Scientist: How does a small helical binder grip a surface that mixes lysines and arginines with prolines and aromatic rings? That is the problem at this site on a bacterial bacteriocin-protection protein.

Target: MESIFFSSPEELRDWLEEHHATASECRVGIWKKETGKPTLSWSEAVDQALCYGWIDGRQSPIDDFSWSIRFTPRRPRSNWSQVNLRKIEKLTAQGLMRPAGIAVFEARDRDREEKPVWEFEAAQLARFQAEPRAWEWFSGQAPSYRKSAIHHVISAKREETRERRLDQLIADSLEGVRLKPFRRPGT

Starting binder: NPELENHKEMYKYTKEYLKELEKEFNKTTDSEEKELLEEDMEWAKEYIKKSEEYIKKVEELLKKQ

Colleague: Charges need partners, and rings need cover. All the structures and binding effects here are computed, not measured.

Scientist: Take binder mutant Trp43Phe/Leu61Glu. Trp43, on helix 2, packs against target His152, Pro181 and Phe182; Leu61 has no lasting contact.

Colleague: It is predicted to strengthen binding and becomes the parent. Phe43 sits against target His151, His152 and Phe182, while Glu61 only grazes the target. Binder Glu39 and Glu42 gain salt bridges to target Arg164 and Lys157. The smaller ring may seat the helix better, though neither mutation is tested alone.

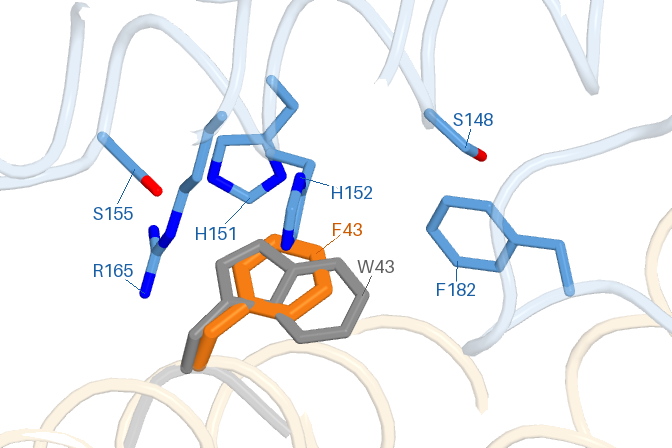
Trp43Phe near target His151, His152 and Phe182, with the old side chain gray, the new orange and target residues blue. In every panel, a dashed line is a polar contact in that particular model; a bond that most other predictions lack is treated as absent in the text.

Scientist: What about Glu35Asn/Glu39Lys/Glu61Lys? Glu35 pairs with target Arg158, Glu39 with Arg158 and Arg164, and Glu61 brushes target Trp42.

Colleague: Predicted binding weakens sharply, and no reliable pose emerges. Removing acids and adding a lysine beside arginines probably turns attraction into repulsion.

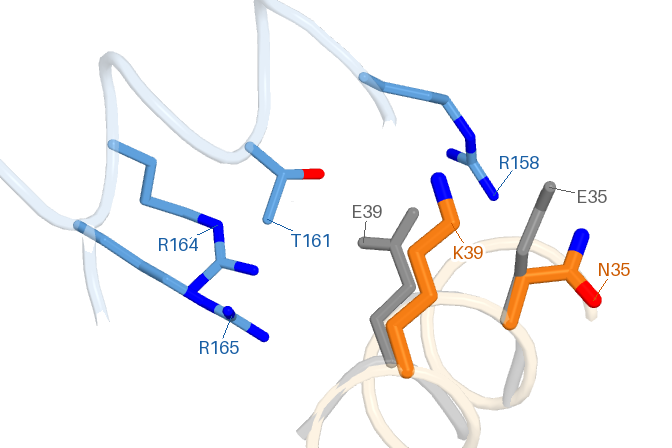
Glu39Lys and Glu35Asn on the parent's pose, near target Arg158, Thr161, Arg164 and Arg165.

Scientist: And Lys57Glu/Lys64Phe? Lys57 has no stable partner, and Lys64 rests on target Trp67.

Colleague: Binding is predicted to stay about the same, so the parent stands. Glu57 skims the target, and Phe64 meets target Trp42 and Trp67. These contacts lie outside the main site and seem to add little.

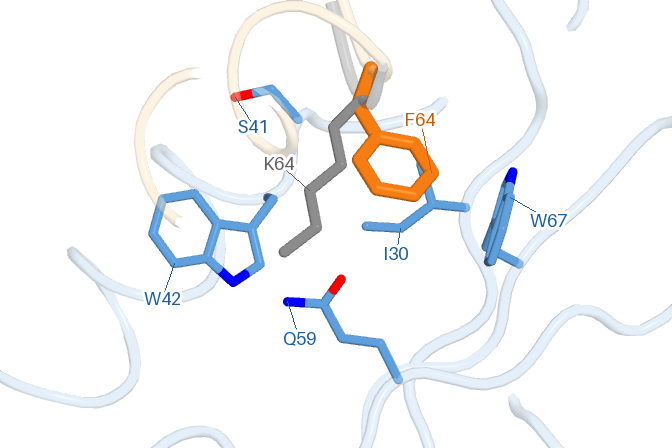
Lys64Phe near target Trp42, Gln59 and Trp67.

Scientist: Consider Glu3Asp/Phe43Leu/Glu61Asp. Glu3, on helix 1, touches target Pro143 and hydrogen-bonds to Ser144. Phe43 lies against the target's histidine pair and Phe182, and Glu61 hardly touches.

Colleague: This is predicted to weaken binding greatly. The pose changes: Asp3 pairs with target Arg58, Leu43 meets target Trp42 and Ser43, and Asp61 has no steady contact. Losing the ring or shortening Glu3 may undermine the original fit.

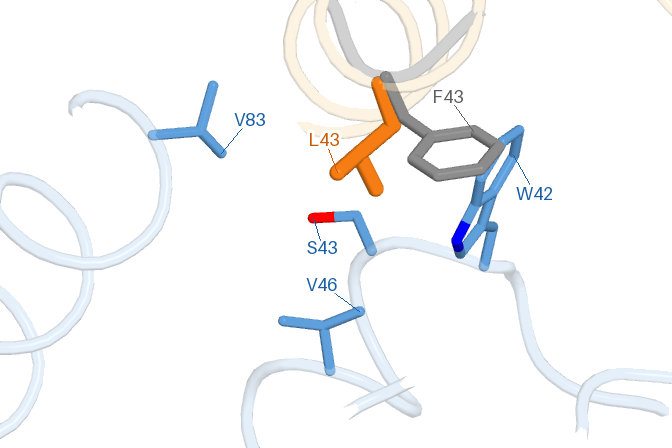
Phe43Leu near target Trp42, Ser43, Val46 and Val83.

Scientist: What of Glu3Trp/Tyr13Glu/Phe43Leu? Besides those Glu3 and Phe43 contacts, it involves Tyr13, which lies along the target loop from Phe182 to Pro185.

Colleague: Much weaker binding is predicted, with no dependable pose. Both rings touching target Phe182 go at once, a plausible cause, but the bulky Trp3 could contribute.

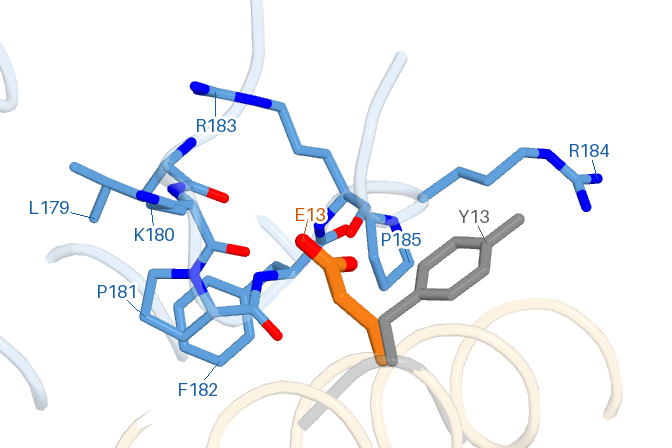
Tyr13Glu on the parent's pose, beside target Phe182, Arg183, Arg184 and Pro185.

Scientist: How about Asn6Asp/Thr14Val/Lys50Met? Asn6 hydrogen-bonds to target Ser144 and Arg178, Thr14 to the backbone of target Pro181, and Lys50 has no steady partner.

Colleague: The prediction is stronger binding, making this the parent. Asp6 keeps the Ser144 bond and forms a salt bridge with Arg178. Val14 retains the backbone-to-backbone bond and packs against target Pro181 and Phe182, while Met50 reaches target His151. Charge pairing and nonpolar packing could each help; their shares are unknown.

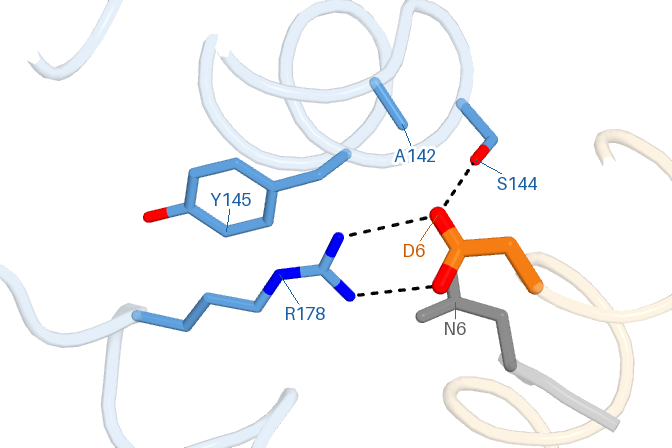
Asn6Asp near target Ser144, Tyr145 and Arg178.

Scientist: And Tyr13Lys/Tyr17Phe? Tyr13 covers that target loop, and Tyr17 leans on target Lys180 and Pro181.

Colleague: Here binding is predicted to weaken substantially. Phe17 keeps both contacts, but Lys13 retains only target Phe182, and binder Glu16 loses target Pro185. I suspect position 13, since lysine offers no flat face and brings positive charge toward arginines.

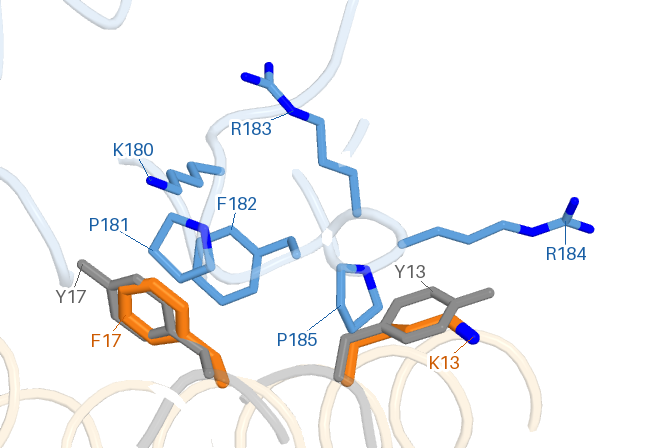
Tyr13Lys and Tyr17Phe along the target loop from Lys180 to Pro185.

Scientist: What happens with Asp6Gln/Phe43Tyr? Asp6 engages target Ser144 and Arg178; Phe43 contacts target His151, His152 and Phe182.

Colleague: The pair is predicted to weaken binding. Tyr43 keeps the packing and adds hydrogen bonds to target His151 and the Ser148 backbone, while Gln6 only brushes its neighbors. The lost salt bridge may outweigh those bonds, or the hydroxyl may be costly to bury.

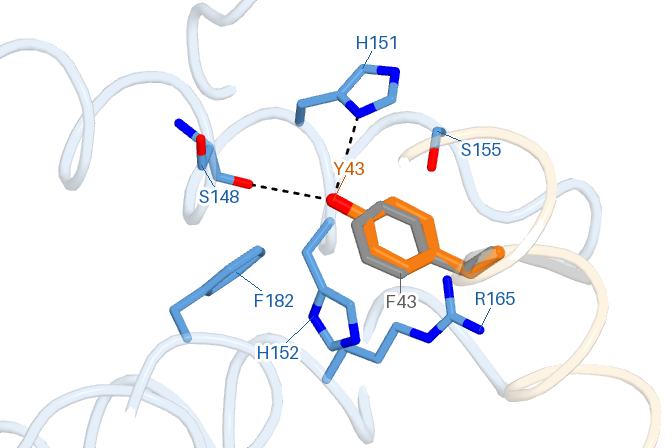
Phe43Tyr near target Ser148, His151, His152 and Phe182.

Scientist: Take Glu42Asp/Phe43Leu/Glu46Leu. Glu42 pairs with target Lys157, Phe43 sits by the histidines, and Glu46 grazes target His151 and Ser155.

Colleague: Modelled binding weakens a great deal. Asp42 loses its partner, Leu43 shifts to target Ser155 and Ala156, and Leu46 touches His151. Binder Asp6 also loses its bond to target Ser144. Leucine seems a poor substitute for the ring.

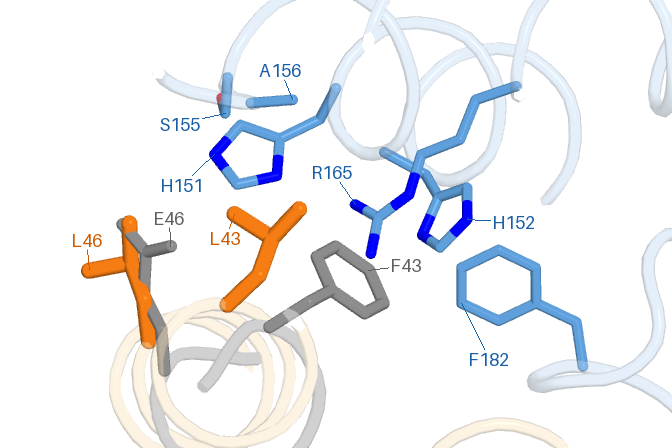
Phe43Leu and Glu46Leu near target His151, Ser155 and Ala156.

Scientist: And Glu3Ile/Phe43Lys/Lys49Glu? In this parent, Glu3 pairs with target Lys147, Phe43 has its aromatic contacts, and Lys49 lies near the like-charged target Arg110.

Colleague: It is predicted to bind far more weakly, without a convincing pose. Any relief of repulsion is probably overwhelmed by losing a salt bridge and putting a charge among the rings.

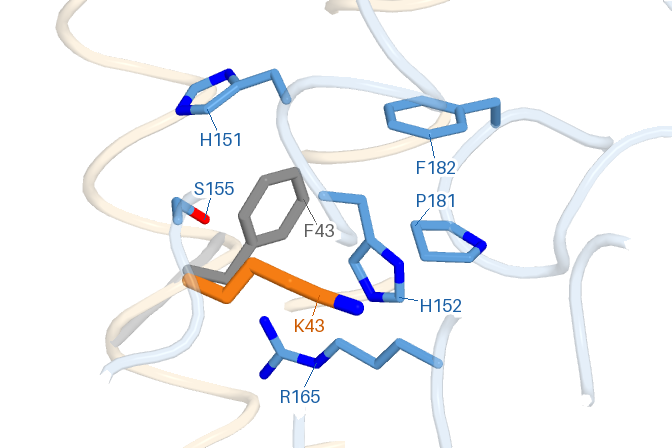
Phe43Lys on the parent's pose, near target His151, His152, Arg165 and Phe182.

Scientist: What about Glu46Arg/Lys49Leu/Glu53Asp? Glu46 grazes target His151 and Ser155, while Lys49 and Glu53 lie near target Arg110.

Colleague: Predicted binding is essentially unchanged, and the parent stays. None of the new residues holds a contact, suggesting these positions are peripheral.

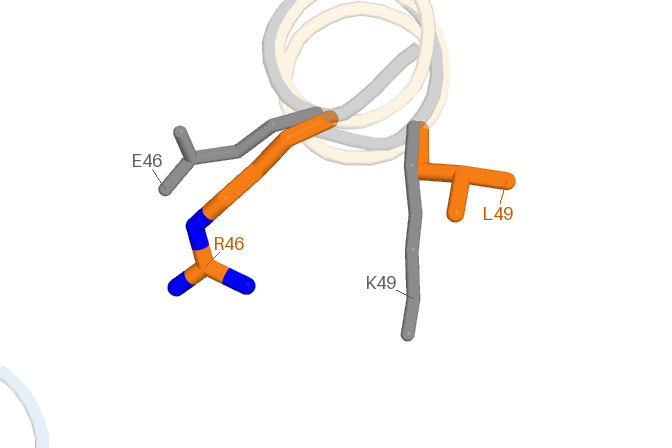
Glu46Arg and Lys49Leu, with no target residue close enough to draw.

Scientist: Then Phe43Met/Lys49Arg? Phe43 touches target His151, His152 and Phe182, and Lys49 is close to target Arg110.

Colleague: That is predicted to weaken binding severely. Met43 contacts target His152 and Arg165 but loses His151 and Phe182; Arg49 finds no partner. Since position 49 seems tolerant, the missing ring is the likelier cause.

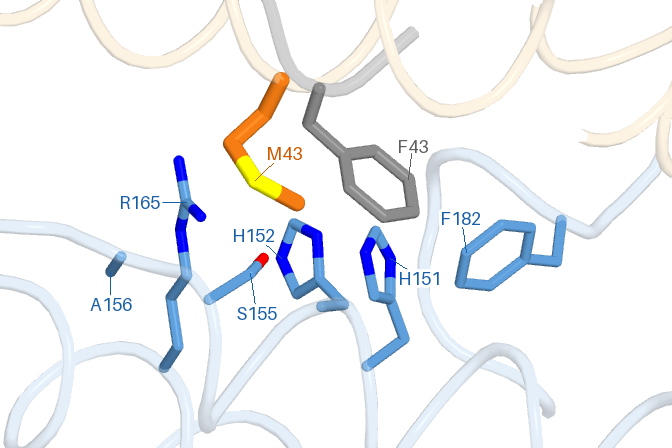
Phe43Met near target His151, His152, Arg165 and Phe182.

Scientist: How does Glu16Arg/Glu42Gln/Tyr47His fare? Glu16 rests on target Pro185, and Glu42 pairs with target Lys157. Tyr47 hydrogen-bonds to target Ser148 and packs against Phe182.

Colleague: Weaker binding is expected. Arg16 and His47 keep the old contacts, with His47 adding target His151, but Gln42 loses the salt bridge and binder Met10 leaves target Ser148. Added positive charge may suit this basic surface poorly, though the contacts single out no cause.

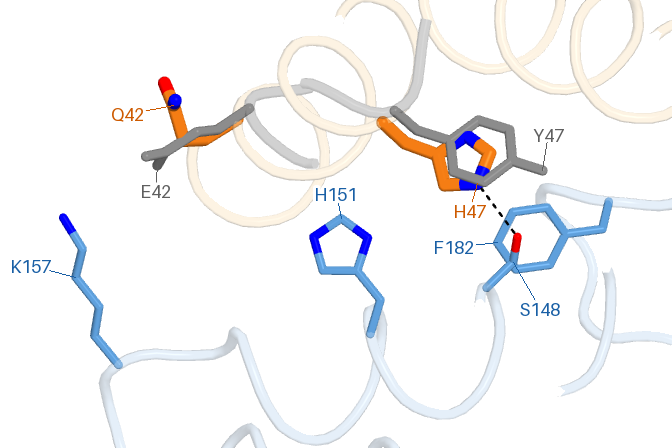
Tyr47His and Glu42Gln near target Ser148, His151, Lys157 and Phe182.

Scientist: And Asp6Gly/Glu39Ser/Glu42Gly? These acids pair with target Arg178, with Arg158 and Arg164, and with Lys157, respectively.

Colleague: Binding is predicted to weaken. Those salt bridges vanish, although Ser39 hydrogen-bonds to target Arg165. Lost charge pairing is a likely reason, and glycines may also loosen the helices.

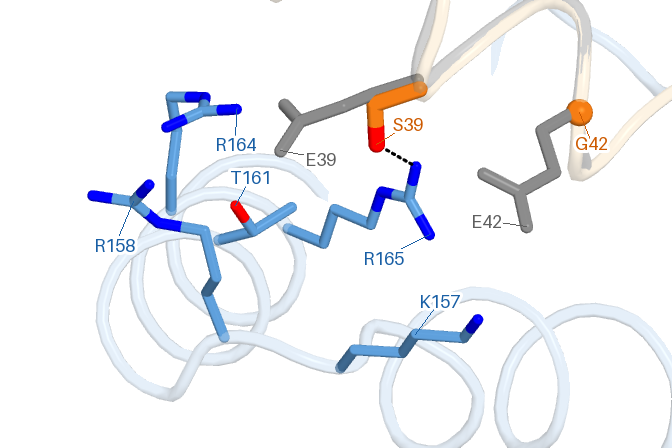
Glu39Ser and Glu42Gly near target Lys157, Arg158, Arg164 and Arg165.

Scientist: Consider Glu16Arg/Phe43His. Glu16 touches target Pro185, and Phe43 the target's histidines and Phe182.

Colleague: Predicted binding weakens drastically, and no trustworthy pose appears. Histidine is aromatic but smaller and more polar, so a ring alone may not suffice. Arg16 could share the responsibility.

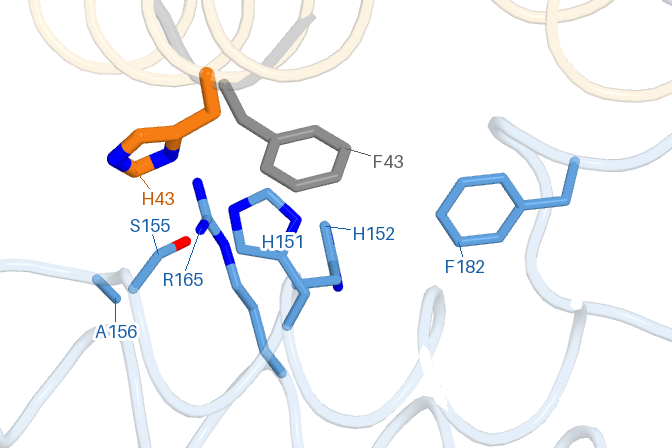
Phe43His on the parent's pose, near target His151, His152 and Phe182.

Scientist: What about Glu42Asp/Met50Leu? Glu42 pairs with target Lys157, and Met50 packs against target His151.

Colleague: Little change in binding is predicted, so the parent remains. Asp42 loses the salt bridge and Leu50 only brushes His151, while binder Tyr47 picks up that contact. The Lys157 pairing therefore looks dispensable.

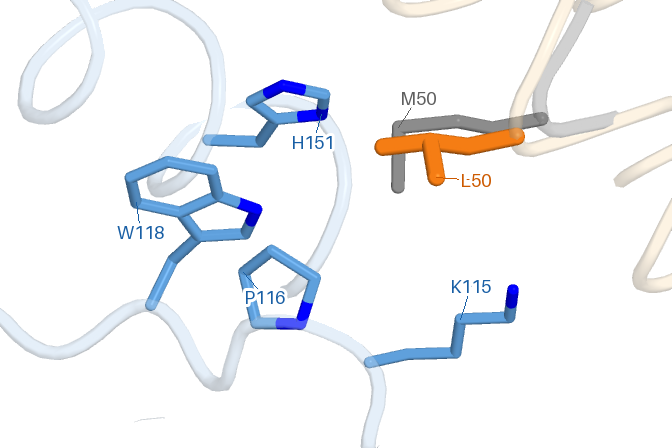
Met50Leu near target Pro116, Trp118 and His151.

Scientist: Which design comes out best overall?

Colleague: The one carrying Asn6Asp/Thr14Val/Trp43Phe/Lys50Met/Leu61Glu. It is predicted to bind more strongly than the start, with a confidently modelled interface.

Best binder: NPELEDHKEMYKYVKEYLKELEKEFNKTTDSEEKELLEEDMEFAKEYIKMSEEYIKKVEEELKKQ

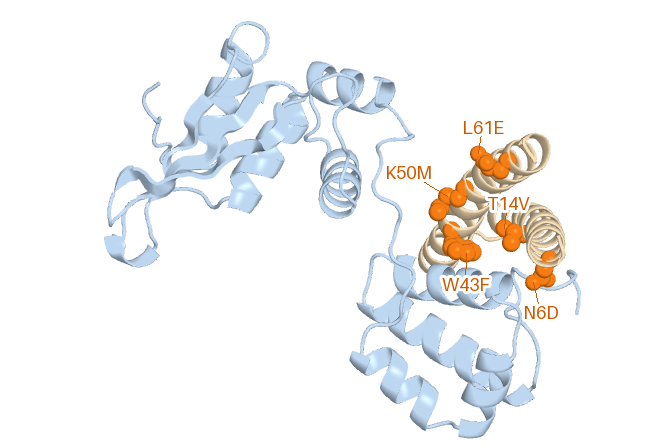
The final complex, with the target pale blue, the binder pale orange and side chains changed from the start as orange spheres.

Scientist: So what does this target want from a binder?

Colleague: The predictions favor a hydrophobic cluster around target Phe182, built from binder Met10, Tyr13, Val14, Phe43 and Tyr47. They favor acids around it: binder Glu3 at target Lys147, Asp6 at Arg178, Glu39 at Arg158 and Arg164, and Asp40 at Arg165. Binder positions 42, 46, 49, 53, 57 and 64 look more forgiving.

Every mutant combines mutations, so individual roles are inferred. Still, the predictions argue against charged residues at binder position 13, against stripping or reversing the acids facing arginines, and against leucine, methionine, lysine or histidine in place of Phe43.